What each residue swap did to a nanobody against the Devosia YCII-related protein

The target is the YCII-related domain-containing protein from Devosia sp., and the binder is a nanobody.

Target sequence: MRWIAIFTNKVNTQKLREAHLQAHLEYFSAQTKITLAGSTTPHGSSASNGGVWVIKDASYEEALKICEDDPFFIAGLRQRIDLFEYKVAPKFENAV
Starting nanobody sequence: EVKLVESGGGLVQPGGSLRLSCAASGSLSSYSVIGWYRQTPGKQRDLVADINLKGVPFYGDSVKGRFTISRDNTKNTVYLQMNSLKPEDTAVYYCYGHLRGSGDYWGQGTQVTVSS

Folding the sequences together gives this model.
């Protein structure tokens, strides 16, 4: 089953994010089930407010564990993790 | 039903202490993040402190060093120990919880007033 994870960061956490960014990059790069990963930044801001992952071939509990083992989550950066089942239009099945 | 119930608010003099409690329905392990926001009239809710399911606390800059968040998994309760209270800490304090992979839940709030 495919999932989209939407991460929202706590406000004023740019320094905390910078401190854990390398570990975060190494973590998700090692996750073979993460097929898309990116950060979000509000328009007009220099600071990330969160990110998005797409996770394939996982149960709900497995997808949650992947998100909760993230160094960013462990360090207390995330305010919330929204995890939704994600169905992809046929044209884009190979993009994610 | 998800329910978060705050207690422990009140009137305290500057420099005093209060301890807030948030009793959660169900297990605390069901919350990826649980903690406290505060709000003054006309302003948005500000994060005071929270704790994630890994036990890592986070504090807003204005309360760091003065407030301590903790949890008791046997009572499914989260505590906010507030020391060295200042008039600017006067607010309604809301318990906030994010269920794992799910939505956000808020308590009804408890008033804290710091005044001589």
């Amino acid at each position: 089953m495919r999932w989209i994870a939407i991460f929202t960061n706590k406000v004023n956490t740019q320094k905390l994010r910078e401190a854990h960014l390398q570990a975060h990059l190494e973590y998700f790069s090692a996750q073979t089930k993460i097929t898309l990963a990116g950060s979000t930044t509000p328009h007009g801001s220099s600071a990330s407010n969160g990110g998005v992952w797409v996770i394939k071939d996982a149960s709900y509990e497995e997808a949650l564990k992947i998100c909760e083992d993230d160094p960013f989550f462990i360090a207390g950066l995330r305010q919330r993790i929204d995890l939704f089942e994600y169905k992809v239009a046929p044209k884009f099945e190979n993009a994610v | 039903e998800v329910k978060l119930v705050e207690s422990g608010g009140g009137l305290v003099q500057p420099g005093g202490s209060l301890r807030l409690s948030c009793a959660a329905s169900g297990s605390l392990s069901s919350y990826s993040v649980i903690g406290w926001y505060r709000q003054t009239p006309g302003k948005q809710r500000d994060l005071v402190a929270d704790i994630n399911l890994k036990g890592v606390p986070f504090y807003g800059d204005s309360v760091k060093g003065r407030f301590t968040i903790s949890r008791d998994n046997t009572k499914n309760t989260v505590y906010l120990q507030m020391n060295s209270l200042k008039p600017e800490d006067t607010a309604v304090y809301y318990c906030y919880g994010h269920l794992r992979g799910s939505g956000d839940y808020w308590g009804q709030g408890t008033q804290v007033t710091v005044s001589s």

Every structure below, and every gain, loss or tie, is a computed estimate and not a lab measurement. Residues are numbered straight along each chain as shown, not by an antibody scheme.

The first candidate carried V33N, in CDR1 of the binder. V33 had only grazed the target's F73, R78 and Q79. Under V33N, the interface was predicted to become stronger, so this swap was kept and became the template. The N33 side chain now hydrogen-bonded to the backbone of the target's R78 and Q79, while the binder's N52 lost its packing against F73. The likely reason is polarity: an amide can pair with exposed backbone, and valine's side chain can't.

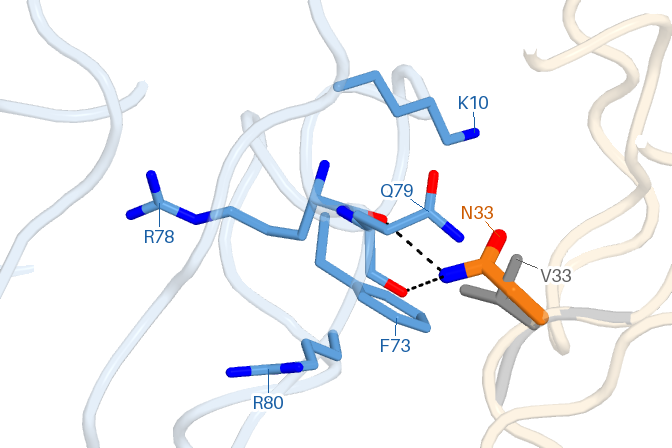
V33N in close-up, with the old side chain in gray, the new one in orange, and the target's K10, F73, R78, Q79 and R80 in blue. Dashes in these pictures mark polar contacts in a single prediction; the text goes by what most predictions agree on, which may be fewer bonds.

Next came N52D, in CDR2. In the template, the N52 side chain hydrogen-bonded to the backbone of the target's F73 and I74. Following N52D, the modelled complex showed badly impaired binding, and the template stayed as it was. The model gave no trustworthy placement for this candidate, so there are no new contacts to read. Aspartate is about the same size as asparagine but brings a negative charge and loses the amide's NH group, which probably cost it the pairing with that backbone.

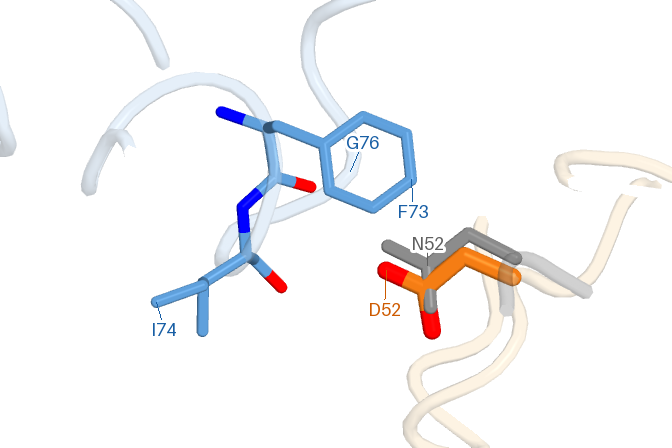
N52D laid onto the earlier design's pose, near the target's F73, I74 and G76.

The next candidate combined L53I, V56G and S102G. L53, in CDR2, packed against the target's F73. V56, also in CDR2, brushed I74 and A75, and S102, in CDR3, brushed Y60, I81 and D82. With L53I/V56G/S102G in place, the target was predicted to be engaged worse than by the template, which was retained. I53 still covered F73 and also reached E68, but G56 had no lasting contact and G102 only skimmed I81 and D82. Elsewhere, the binder's Y37 lost its hydrogen bond to Q79, and N52 lost the one to the backbone of I74 while regaining packing on F73. F58 traded K10 for A75, and the binder's K54 ended up near the target's K65, a like charge. Two of the swaps removed side chains, which may have loosened the fit, but the three weren't separated, so none can be blamed alone.

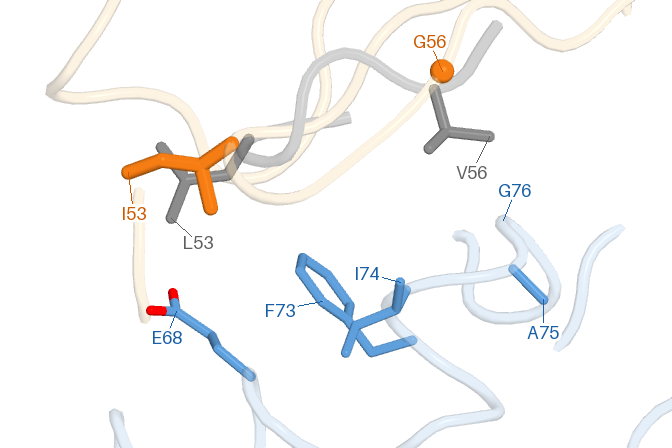
L53I and V56G in close-up, with the target's E68, F73, I74, A75 and G76.

S32T changed a CDR1 residue that packed against the target's F73. It was S32T whose consequences came next: binding was predicted to worsen, and the template was unchanged. T32 still packed on F73, so the direct contact survived. The losses were elsewhere in the binder: N52's hydrogen bond to the backbone of I74, K54's packing on I74, and the hydrogen bond from R100's backbone to Y60. Threonine is slightly bulkier than serine, and that extra bulk may have nudged the fit.

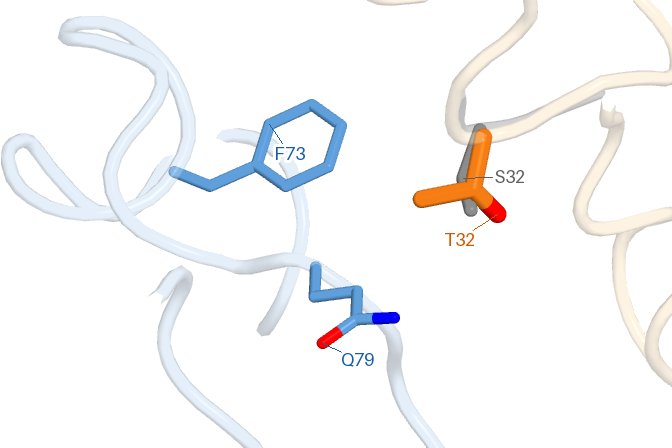
S32T in close-up, with the target's F73 and Q79.

F58H went into CDR2, where F58 packed across the target's K10, T13 and L16. The predicted affinity conferred by F58H trailed that of the template by a wide margin, so F58 stayed. H58 touched only K10. The binder's D50 gained packing on K10, but L47 lost its own, N33 lost its hydrogen bond to the backbone of R78, and R100 lost its salt bridge with E61. Histidine is smaller and more polar than phenylalanine, so it probably filled this greasy spot poorly.

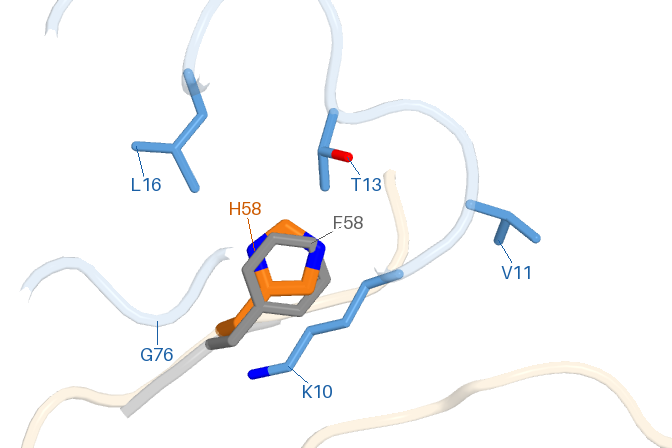
F58H in close-up, with the target's K10, V11, T13, L16 and G76.

F58D changed the same residue, which in the template still packed on the target's K10, T13 and L16. Under F58D, the interface was predicted to become far weaker, and the template carried on unchanged. No dependable arrangement came out of the modelling, so the new contacts are unknown. Aspartate could in principle attract K10, but it is small and charged, and probably couldn't replace the lost hydrophobic surface.

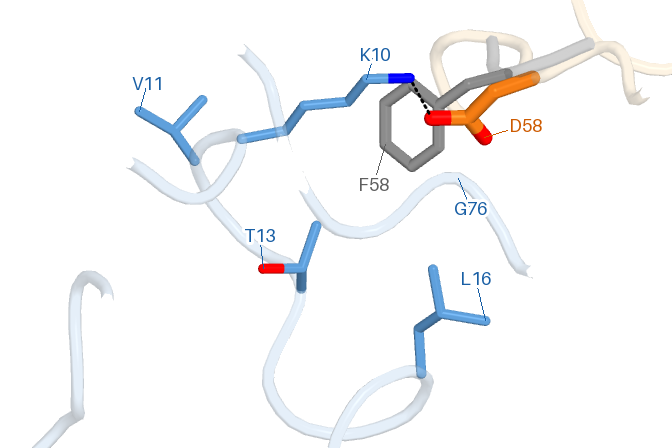
F58D in close-up, with the target's K10, V11, T13, L16 and G76.

D104R reversed a charge in CDR3, where D104 formed a salt bridge with the target's R80. Following D104R, the complex showed severely impaired binding by prediction, and D104 was kept. The binder settled in a different pose, with R104 packing on and salt-bridging to the target's D69 while sitting close to K65, another positive charge. The simplest reading is that an arginine facing R80 would be repelled, so the original arrangement was no longer favorable.

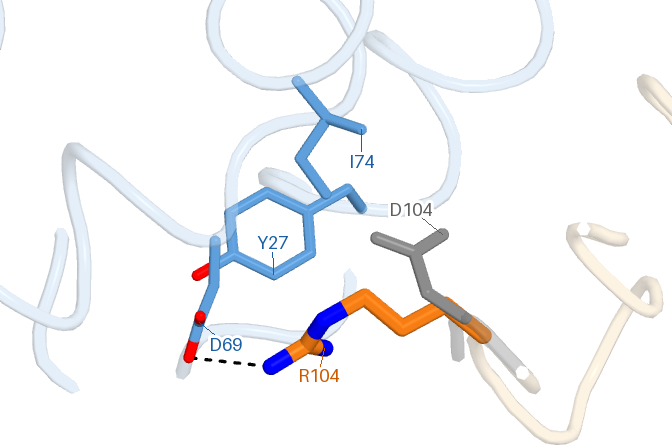
D104R in its new pose with the old binder laid over it, near the target's Y27, D69 and I74.

D104E tested the same position, and the same salt bridge with the target's R80, with the charge kept. With D104E in place, the target was predicted to be engaged about as well as by the template, which was therefore left alone. E104 kept the salt bridge, although the binder's H98 lost its hydrogen bond to the backbone of I81. Next to D104R, this suggests that negative charge matters more here than exact side-chain length.

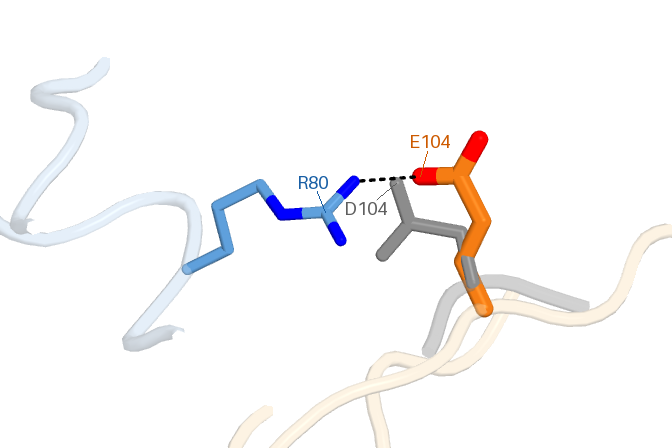
D104E in close-up, with the target's R80.

The next candidate joined K54H in CDR2 with Y96W and G103R in CDR3. K54 formed a salt bridge with the target's D69 and packed on F73 and I74. Y96 only skimmed Q79, and G103 had no lasting contact. For K54H/Y96W/G103R together, binding was predicted to improve, and all three swaps went into the template. H54 gave up the salt bridge but kept the packing, and its side chain hydrogen-bonded to the backbone of E68. W96 packed properly on Q79, the binder's L53 picked up E68, and R103 still had no steady partner. Tryptophan's larger surface may have helped, but with three swaps at once the credit can't be divided.

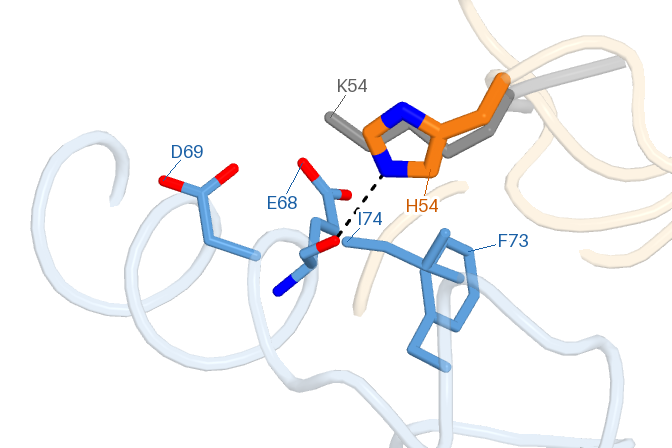
K54H in close-up, with the target's E68, D69, F73 and I74.

L28I sat in CDR1, where L28 had no steady contact with the target. The predicted affinity conferred by L28I roughly equaled that of the template, and L28 was retained. I28 made no steady contact either. A swap between two similar hydrophobic residues away from the interface would be expected to change little.

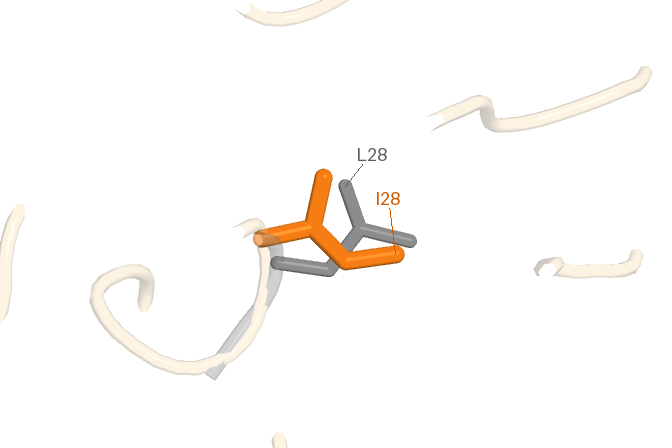
L28I in close-up, with no target residue close enough to be drawn.

D50E lengthened a CDR2 side chain that formed a salt bridge with the target's K10. Under D50E, the interface was predicted to become weaker, so the template kept D50. E50 held the salt bridge and also packed on K10, but the binder's L47 lost its packing on that same lysine. The longer side chain may have crowded L47 out, so keeping the charge wasn't enough.

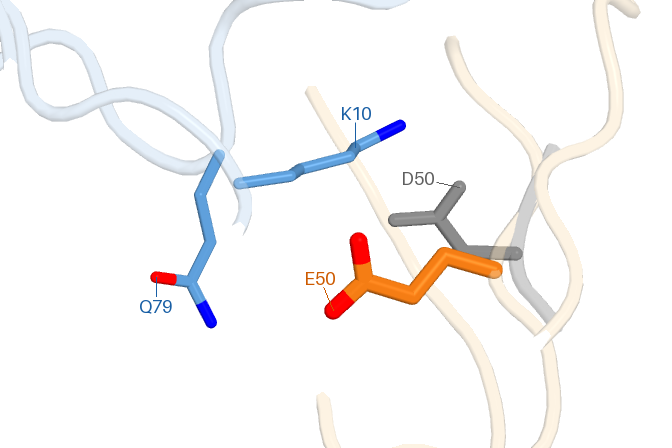
D50E in close-up, with the target's K10 and Q79.

H98V was a CDR3 swap. H98 packed on the target's R80, and its side chain hydrogen-bonded to the backbone of I81. Following H98V, the complex showed improved binding by prediction, and V98 joined the template. V98 still packed on R80. It couldn't make the old hydrogen bond, but the binder's S102 formed a backbone-to-backbone one with I81, while N33 lost its bond to the backbone of Q79 and kept the one to R78. Valine is smaller and nonpolar, so it may have kept the useful packing without a polar ring to accommodate.

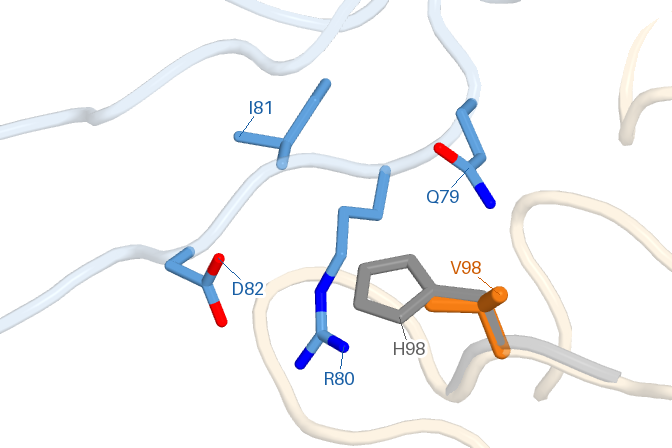
H98V in close-up, with the target's Q79, R80, I81 and D82.

R100Q targeted a busy CDR3 residue. R100 formed salt bridges with the target's E61 and E68, packed on L64, and hydrogen-bonded to Y60 through its own backbone. With R100Q in place, the target was predicted to be engaged far worse than by the template, which kept its arginine. The model didn't settle on a usable pose. Glutamine is polar but uncharged, so it can't form salt bridges with those two glutamates, and that is the probable cause.

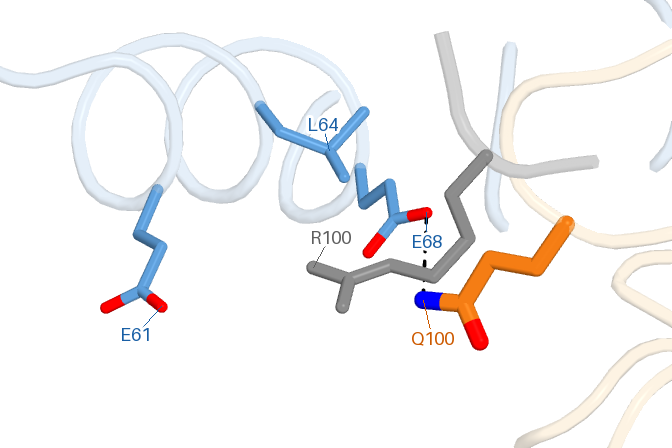
R100Q in close-up, with the target's E61, L64 and E68.

The next candidate combined Y31F and N33I in CDR1 with R103G in CDR3. Y31 had no steady contact, the N33 side chain hydrogen-bonded to the backbone of the target's R78, and R103 only brushed R80. For Y31F/N33I/R103G, binding was predicted to worsen sharply, and none of the three was adopted. With no reliable pose, the new contacts can't be described. Isoleucine can't make N33's side-chain hydrogen bond, which may be part of the story, but the three effects can't be untangled.

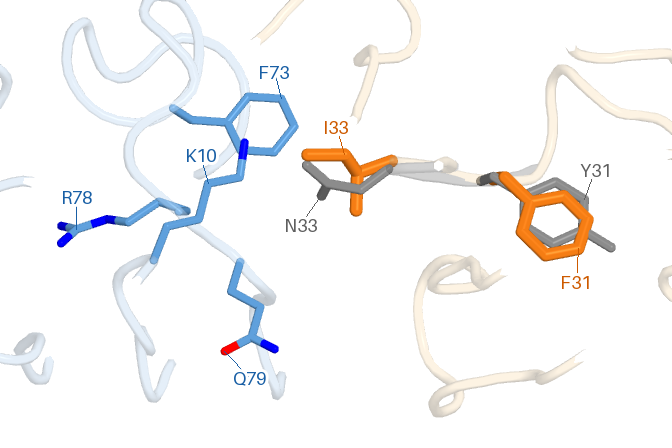
N33I and Y31F laid onto the earlier design's pose, near the target's K10, F73, R78 and Q79.

S32T, N52Y and R100P were then tried together. S32 packed on the target's F73. N52 packed there too, with its side chain hydrogen-bonded to the backbone of F73 and I74. R100 held E61 and E68 by salt bridges, packed on L64, and used its backbone to bond Y60. The predicted affinity conferred by S32T/N52Y/R100P trailed that of the template by a long way, and the template stood. Again the modelled placement was too uncertain to interpret. Proline has no charge to offer the glutamates and tyrosine is much bulkier than asparagine, but the result belongs to the whole set.

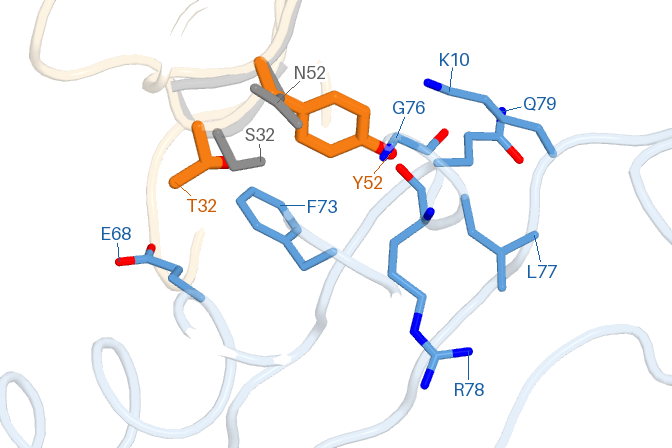
N52Y and S32T laid onto the earlier design's pose, near the target's K10, E68, F73, G76, L77, R78 and Q79.

H54W returned to CDR2. H54 packed on the target's F73 and I74, and its side chain hydrogen-bonded to the backbone of E68. Under H54W, the interface was predicted to become much weaker, so H54 stayed. No credible pose emerged. Tryptophan is considerably larger than histidine or the original lysine, so it was probably too big for this spot.

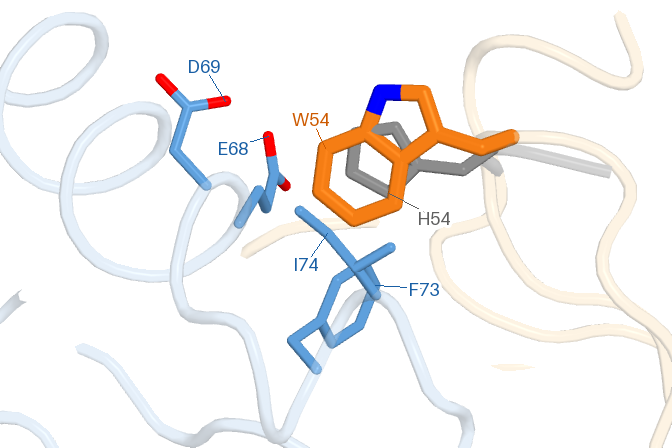
H54W laid onto the earlier design's pose, near the target's E68, D69, F73 and I74.

That leaves the H98V candidate as the overall best, carrying V33N, K54H, Y96W, H98V and G103R. It was predicted to bind far better than the starting nanobody.

Final nanobody sequence: EVKLVESGGGLVQPGGSLRLSCAASGSLSSYSNIGWYRQTPGKQRDLVADINLHGVPFYGDSVKGRFTISRDNTKNTVYLQMNSLKPEDTAVYYCWGVLRGSRDYWGQGTQVTVSS

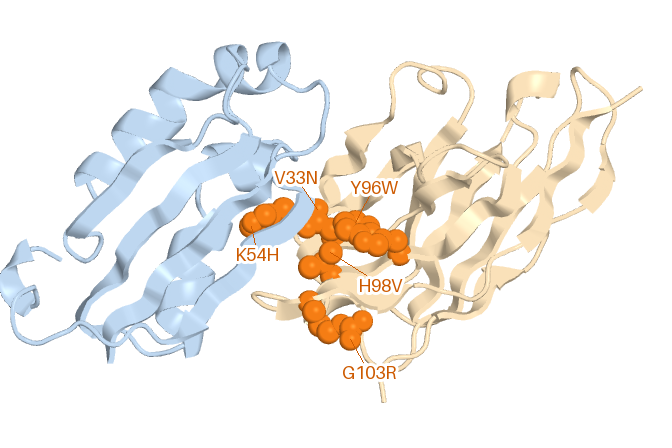
The whole final complex, with the target in pale blue, the binder in pale orange, and the side chains that differ from the start as orange spheres.

So what does this target want from a binder? The predictions favor an arginine at binder position 100, facing the target's E61 and E68, and an acid at 104, facing R80. Aspartate and glutamate did about equally well at 104, while arginine did badly. At 50, opposite K10, aspartate was favored over the longer glutamate.

Position 58 wants a large hydrophobic ring over K10, T13 and L16; histidine and aspartate both fell far short. Position 52 wants asparagine, whose side chain pairs with the backbone of F73 and I74. Position 33 favors asparagine over valine for similar backbone pairing, and position 32 favors small serine over threonine.

At 54, lysine and histidine both fit, but tryptophan looks too big. Valine is favored over histidine at 98. Tryptophan at 96 looks promising, though it was only tested alongside K54H and G103R. In short, the predictions advise against mismatched charges near K10, R80 and the two glutamates, against polar replacements at 58, and against extra bulk at 32 and 54.